# Designing a minibinder against a bacterial metal-binding protein

The target is a metal-binding protein from Pseudomonadota, and the sequence used here may represent just one domain of it.

Target sequence: MKQFSLLLSFIWLLALGQHADAEESPAVAQATPAANAIQLDVFKSPTCGCCAAWIEHVEERGFAATVNHPADLAQVKKELGIAPEFQSCHTGVSKEGYVFEGHIPANIVLKFLNSPPKDALGLAVPGMPMGSPGMEVGDRFSAYEVILLKKDGSSEVYAKVEAAKEQY

The binding site consists mostly of loops, with short helical segments alongside. An 86-residue minibinder meets it with helices 1 and 4.

Starting binder sequence: PDYSNLDPDGAFDAHVEFQRLLRAGDEEGLERLLRRLRAQPQSPPLADFVRRLQRAFDRWRRDPGDMDVYYDAFMAFKDMYRRLQQ

Backbone model:
């Protein structure tokens, strides 16, 4: 009677199917791009929602943020050499030690890191311009400048953001 | 403008000026701006926006280095904007 040979063939096909599924670990498939991502240390107040929204913007665009809630954020900015006129609600620091103060578009941070100007401290967007990344409200947008900060305390315009679409 | 027609565009301009005055440390300018905004007829969402800017200014006067004031002002505008879009 031919029923025993068909059952053995079905068990082998099911075993191969289960073995293939078992070897494809969900943990491996869920490995994040964070292993290849550009690392940022981000310093912010615990309750800053626009800071958290900026972190989401950069994490969607090739960065991985480590969030820090220092007891004295103003002192961190002072120690990093960020003059008061350039300050914003949060401070990013790359592994190279470059400062990224405020709501800087991810594409501009990336441009800077690919070709850092000589003697650069980093970049700043002073304040919280409406429509900058993390500050989006509908189509409302105020044009703003991204400032190059230099180690000698001097500064200059690095980029002008004149429309929201330039940020993405 | 003088914000005599406080509407969503006027509220946006007022918010931008509020942020600028905070960064400049211009307390007298902030007081003048808030007085002008309060003097105008306002819908309930716009009245709430102006009231929340006043609270943000009061917080800033206690601690001018408090950057959370800027977020408070932003949320006041964002909440007002959402209510007016309904």
């Amino acid at each position: 009677m031919k029923q025993f040979s068909l059952l053995l063939s079905f068990i082998w096909l099911l075993a191969l199917g289960q073995h293939a599924d078992a070897e494809e670990s969900p943990a491996v498939a869920q490995a994040t791009p964070a292993a290849n991502a550009i690392q940022l240390d981000v310093f912010k107040s615990p309750t800053c929602g626009c800071c958290a929204a900026w972190i989401e913007h950069v994490e969607e665009r090739g960065f991985a943020a480590t969030v820090n809630h220092p007891a004295d954020l103003a002192q961190v900015k002072k120690e990093l050499g960020i003059a008061p006129e350039f300050q914003s609600c949060h401070t990013g620091v790359s592994k190279e030690g470059y400062v990224f103060e405020g709501h800087i578009p991810a594409n501009i941070v990336l441009k800077f890191l690919n070709s850092p100007p000589k003697d650069a401290l980093g970049l700043a967007v002073p304040g919280m311009p409406m429509g900058s990344p993390g500050m989006e409200v509908g189509d409302r947008f105020s044009a703003y400048e991204v400032i190059l900060l230099k180690k000698d305390g001097s500064s200059e315009v690095y980029a002008k953001v004149e429309a929201a679409k330039e940020q993405y | 403008p003088d914000y005599s027609n406080l509407d969503p565009d006027g509220a946006f301009d007022a918010h931008v000026e509020f942020q600028r005055l905070l960064r400049a440390g211009d307390e007298e300018g902030l007081e003048r701006l808030l007085r002008r905004l309060r003097a105008q007829p306002q819908s309930p969402p716009l009245a709430d926006f102006v009231r929340r800017l006043q609270r943000a200014f009061d917080r800033w006067r206690r601690d001018p280095g408090d950057m959370d004031v800027y977020y408070d002002a932003f949320m006041a505008f964002k909440d007002m904007y959402r209510r007016l879009q309904q």

Much of the site lies between target Pro126 and Ser142, a stretch that presents the hydrophobic Met128, Met130, Met135 and Val137 and the charged Arg140. Target Ser45, Gly49, Cys50 and the residues around Gln87 also contribute.

All structures and effects described here are predictions from a structural model, unverified by experiment. Each round makes replacements in the parent, the leading design at that point, and is judged against it.

## The aromatic residues of helices 1 and 4

Round 1 puts threonine in place of Tyr81 on helix 4, and predicted binding is weaker. Tyrosine lies against target Val137 and Arg140, whereas threonine keeps only Val137. The shorter side chain probably cannot reach the arginine, and the parent keeps Tyr81.

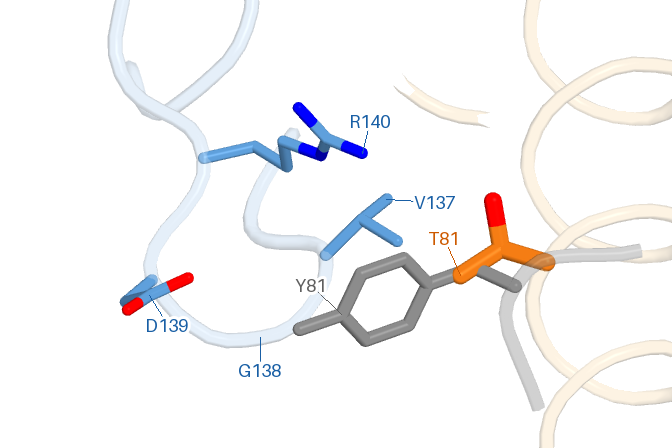
Threonine (orange) in place of binder Tyr81 (gray), with target Val137, Gly138, Asp139 and Arg140 in blue. Here and below, any dashes link polar atoms that lie close in one sampled model; only those that persist from model to model count as bonds in the text.

Round 2 combines tyrosine in place of Phe12 on helix 1 with valine in place of Met67 on helix 4. The pair greatly underperforms in silico and is dropped. In the parent, Phe12 rests on target Met130 and Arg140, and Met67 on target Ser88. The variant cannot be placed reliably on the target, and neither replacement can be blamed individually.

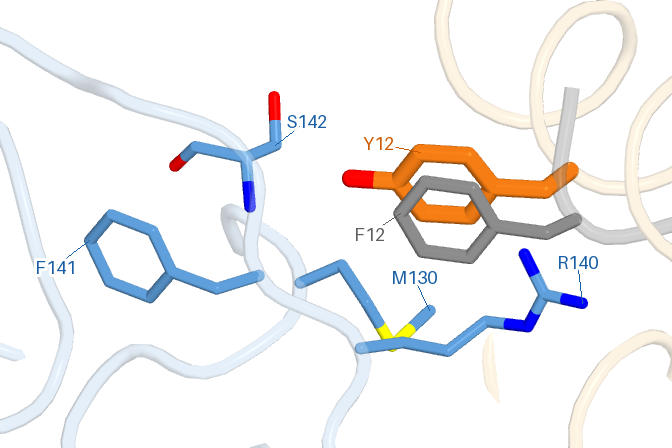
Tyrosine in place of binder Phe12, with target Met130, Arg140, Phe141 and Ser142.

In round 3, tryptophan in place of Phe74 on helix 4 is predicted to destabilize the complex severely. Phenylalanine nestles among target Met130, Met135 and Val137. The variant has no dependable bound structure, so we can only infer that the larger indole fits this hydrophobic patch poorly. Phe74 stays.

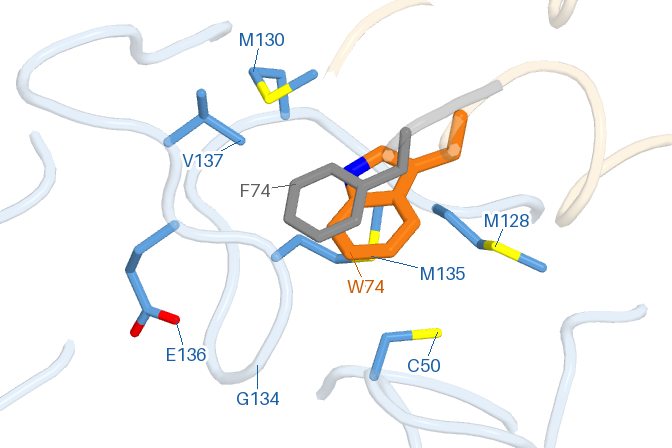
Tryptophan in place of binder Phe74, with target residues including Met130, Met135 and Val137.

Round 4 tests isoleucine in place of Phe12, and predicted affinity is much lower. How this variant would sit on the target is uncertain. Isoleucine is still hydrophobic, which suggests that target Met130 and Arg140 favor the flat shape of a phenyl ring over a branched chain. The parent is unchanged.

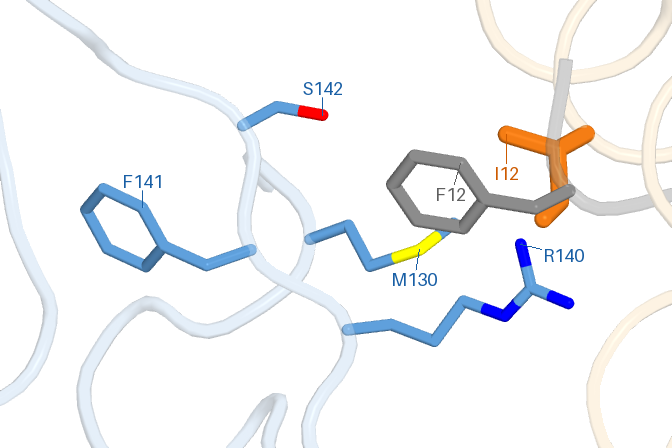
Isoleucine in place of binder Phe12, with target Met130, Arg140, Phe141 and Ser142.

## Along the target loop from Pro126 to Met130

Valine in place of Gln19 on helix 1, in round 5, is predicted to be neutral. Glutamine only grazes target Met128 in this parent, and valine makes no consistent contact, so there is apparently little to lose. The replacement is not adopted.

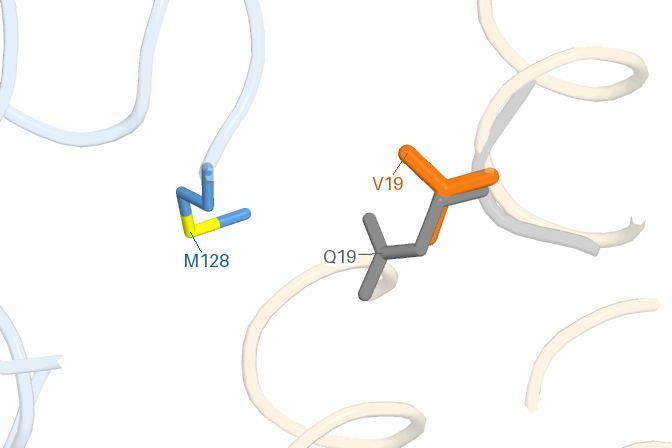
Valine in place of binder Gln19, with target Met128.

Round 6 introduces methionine in place of Phe12 and phenylalanine in place of Tyr70 on helix 4. Predicted binding is far weaker, and both are discarded. In the parent, Tyr70 leans on target Met128, but the variant yields no trustworthy arrangement to compare. Losing the ring beside target Met130 and Arg140 would fit round 4, although the replacements are not separated here.

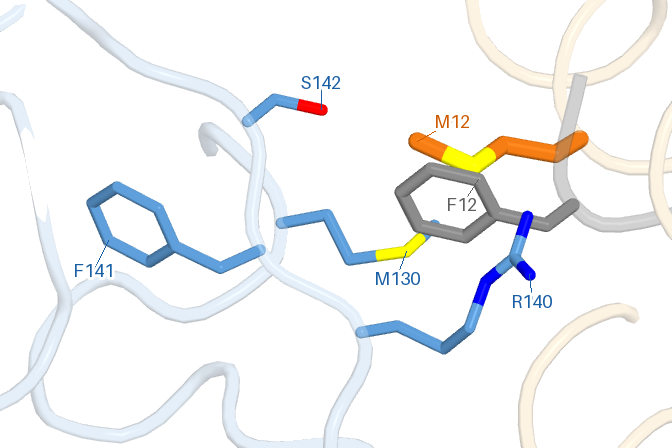
Methionine in place of binder Phe12, with target Met130, Arg140, Phe141 and Ser142.

Round 7 pairs phenylalanine in place of Tyr70 with methionine in place of Phe74, a combination predicted to be strongly deleterious. Again the binder's position is unresolved. A flexible methionine may fill the space among target Met130, Met135 and Val137 less well than a ring, but the missing hydroxyl at binder position 70 could also matter. Neither is kept.

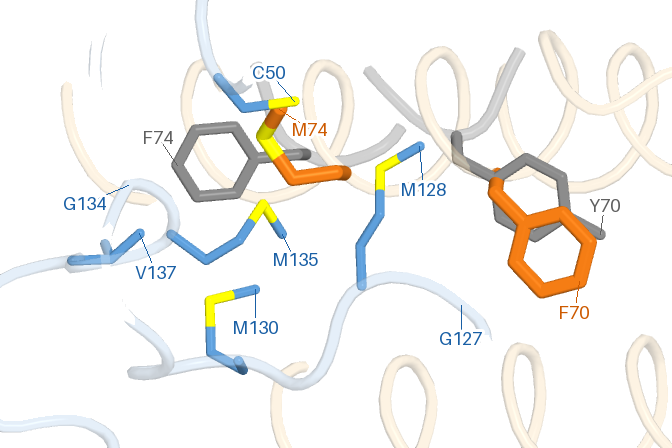
Methionine in place of binder Phe74 and phenylalanine in place of Tyr70, with target residues including Met128, Met130, Met135 and Val137.

With lysine in place of Arg23 on helix 1, round 8 underperforms in silico. Both side chains are positive and both contact target Pro126. The variant even adds contacts elsewhere, including a hydrogen bond from binder Gln19 to the backbone of target Met128. The contacts do not explain the decline, and Arg23 remains.

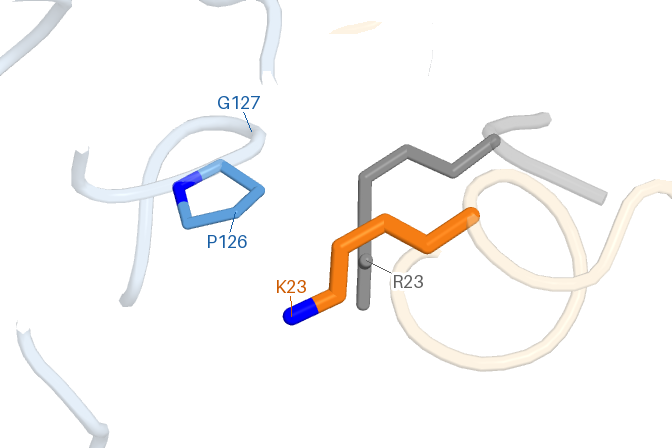
Lysine in place of binder Arg23, with target Pro126 and Gly127.

Round 9 puts glutamate in place of Tyr70, and predicted affinity is higher. Glutamate preserves the contact with target Met128, reaches Gly127 and hydrogen-bonds to the Met128 backbone. A carboxylate is a good partner for a loop's exposed backbone NH, which may explain the gain.

Other contacts shift as well. Binder Gln19 bonds to the same residue's backbone, Phe12 reaches target Ser142, and binder Tyr71 trades target Gly49 for Met128. This design becomes the parent.

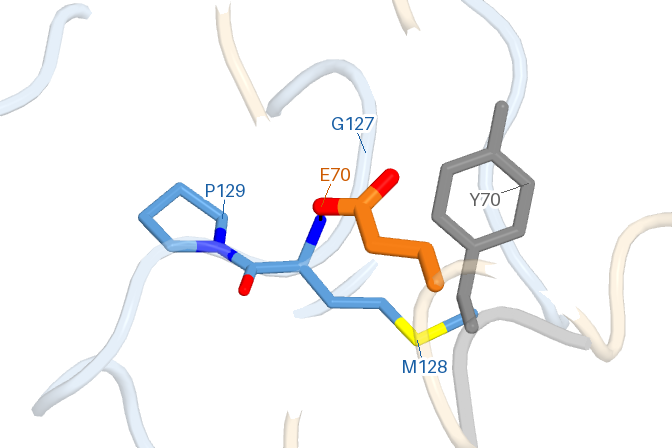
Glutamate in place of binder Tyr70, with target Gly127, Met128 and Pro129.

## Around target Val137 and Arg140

In round 10, valine in place of Pro8 on helix 1 is predicted to be beneficial. Either residue only brushes target Arg140, so the contacts offer no explanation. An effect on the conformation of the start of the helix is possible. Val8 is carried forward alongside Glu70.

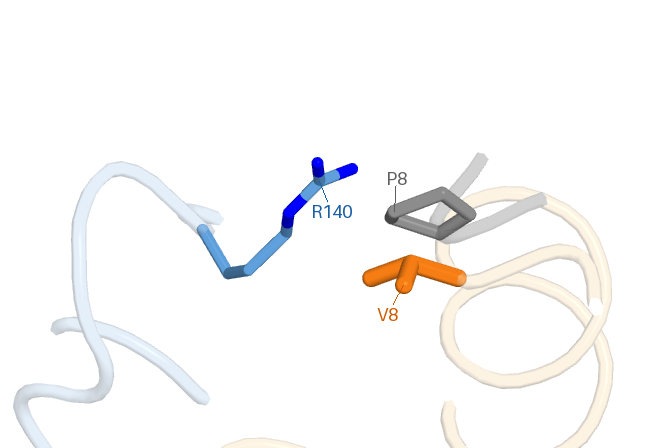
Valine in place of binder Pro8, with target Arg140.

Round 11 brings leucine in place of Phe77 and asparagine in place of Lys78, both on helix 4, and predicted binding is much weaker. In the parent, Phe77 spans target Met130, Val137 and Arg140, while Lys78 lies along Val137. Leucine retains only a faint contact with Met130, and asparagine with Val137.

Binder Phe12 also shifts, picking up target Val137 and leaving Phe141 and Ser142. The smaller side chains probably leave this surface poorly covered, though their separate shares are unknown. Both are rejected.

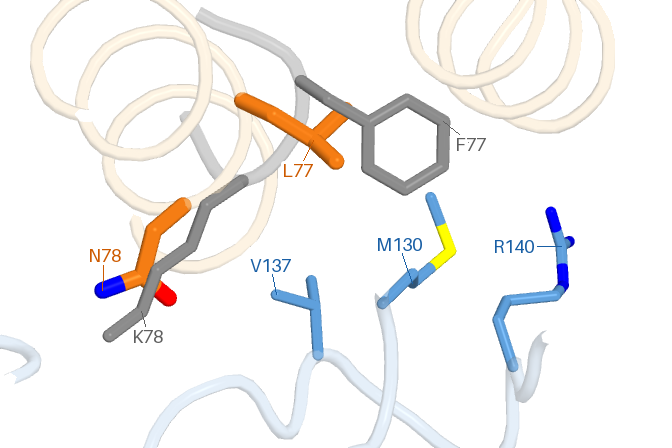
Leucine in place of binder Phe77 and asparagine in place of Lys78, with target Met130, Val137 and Arg140.

Alanine in place of Phe74 lowers predicted affinity in round 12. Its methyl group hardly reaches target Met130 and Met135 and misses Val137. Binder Met75 and Lys78 pick up contacts with those methionines, but Gln19 and Glu70 lose their hydrogen bonds to target Met128. The neighbors seem unable to make up for the ring, so the parent stands.

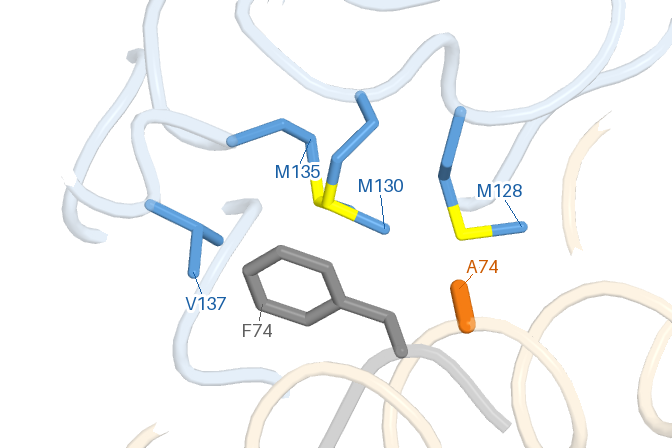
Alanine in place of binder Phe74, with target Met128, Met130, Met135 and Val137.

## Near target Pro126 and Cys50

Round 13 tries glutamate in place of Arg23, which is predicted to destabilize the complex greatly. The contact with target Pro126 disappears, leaving a glancing one with Gly127, and binder Phe12 loses target Phe141. Together with the lysine result, this suggests that arginine's reach and guanidinium group matter, perhaps in addition to its charge. Arginine is retained.

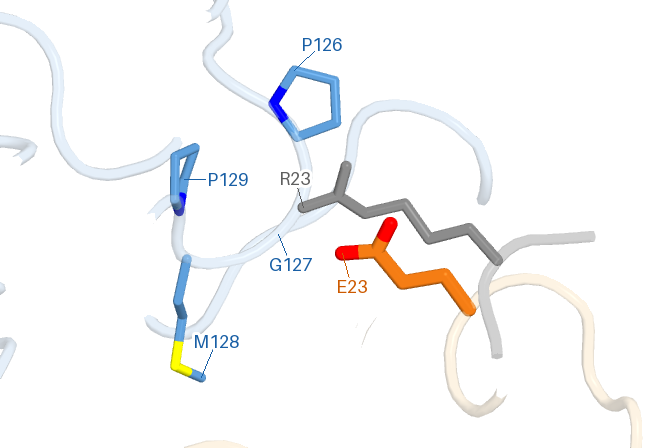
Glutamate in place of binder Arg23, with target Pro126, Gly127, Met128 and Pro129.

Round 14, with alanine in place of Ser43 in a binder loop and glutamate in place of Tyr71 on helix 4, outperforms the parent in silico. Position 43 has no lasting contact with the target before or after. Tyr71 lies against target Cys50 and Met128, whereas glutamate hydrogen-bonds to the backbone of target Gly49 and Cys50. These residues begin a helix, where free NH groups typically welcome a negative charge.

Binder Arg23 also gains a bond to the backbone of target Gln87, while Glu70 loses touch with target Gly127. Glu71 is the more plausible source of the gain, but it is not tested alone. Both replacements enter the parent.

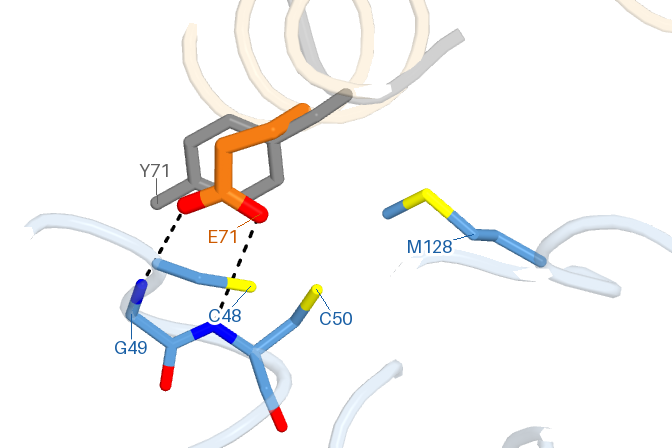
Glutamate in place of binder Tyr71, with target Cys48, Gly49, Cys50 and Met128.

## The binder's periphery and helix 4

In round 15, asparagine in place of Gln40 leaves predicted binding about the same. Neither amide engages the target consistently from this loop position, which probably explains why shortening the side chain matters little. The parent keeps Gln40.

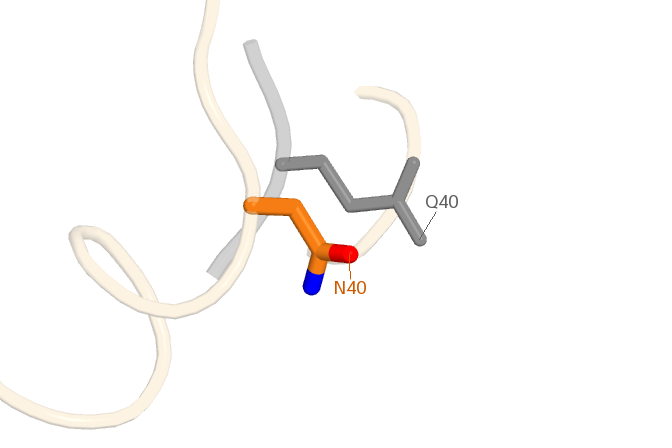
Asparagine in place of binder Gln40, with no target residue near enough to show.

Round 16 combines alanine in place of Gly10 on helix 1 with arginine in place of Glu31 on helix 2, and the pair is predicted to be neutral. Neither position makes a persistent contact with the target in either design. Alanine generally favors helices more than glycine does, but no net benefit appears, and the pair is set aside.

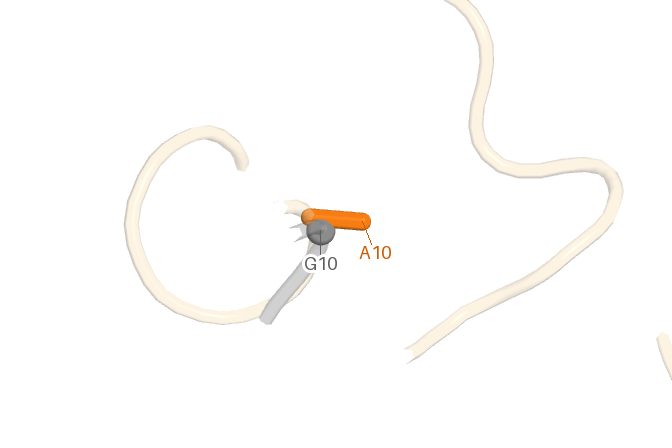
Alanine in place of binder Gly10, with no target residue within drawing range.

Round 17 puts leucine in place of Asp68 and threonine in place of Phe74, both on helix 4. Predicted affinity is far lower, and neither is adopted. Position 68 only skims target Ser45 with either side chain. Threonine holds target Met135 but gives up Met130 and Val137. Binder Phe77 loses target Arg140, although Glu70 regains target Gly127.

Loss of the ring is a likely contributor. However, the still smaller alanine is less damaging in an earlier parent, so threonine's polarity or branching, or the leucine, may add to the cost.

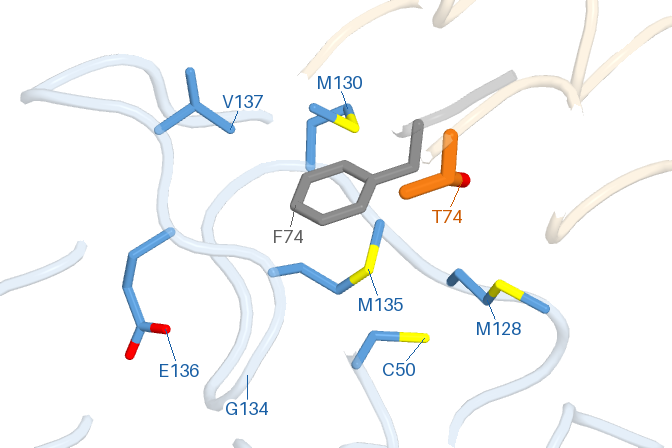
Threonine in place of binder Phe74, with target residues including Met130, Met135 and Val137.

## The interface as a whole

The best design is the parent established in round 14, and its predicted binding is far stronger than that of the starting binder. It carries valine in place of Pro8, alanine in place of Ser43, and glutamate in place of both Tyr70 and Tyr71.

Final binder sequence: PDYSNLDVDGAFDAHVEFQRLLRAGDEEGLERLLRRLRAQPQAPPLADFVRRLQRAFDRWRRDPGDMDVEEDAFMAFKDMYRRLQQ

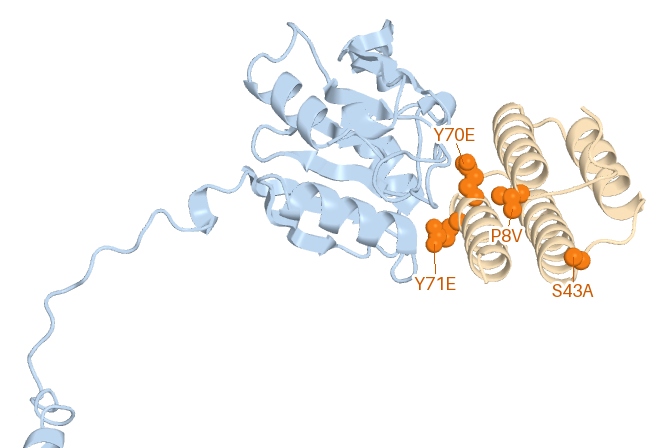
The final complex, with the target in pale blue, the binder in pale orange and the side chains that differ from the start as orange spheres.

The predictions favor an aromatic center, with binder Phe12, Phe74, Phe77 and Tyr81 covering the surface formed by target Met130, Met135, Val137 and Arg140. Single replacements support this at positions 12, 74 and 81, whereas Phe77 is tested only together with Lys78. Binder His15 contacts target Met130, and binder Asp9 forms a salt bridge with target Arg140, though neither is varied.

Around that center, the predictions favor polar side chains that can meet the target's backbone. Binder Glu71 bonds to target Gly49 and Cys50, binder Arg23 to target Glu85 and Gln87, and binder Gln19 to target Met128. Glutamate is also preferred to tyrosine at position 70, although in the final model it rests against Met128 without its earlier hydrogen bond. Valine is favored at position 8 for reasons that remain unclear.

The predictions argue against shrinking the central aromatic residues, enlarging Phe74 to tryptophan, or exchanging Arg23 for lysine or glutamate. What they favor for this target is closely fitted rings on its methionine-rich patch, bordered by hydrogen-bonding partners for its exposed backbone.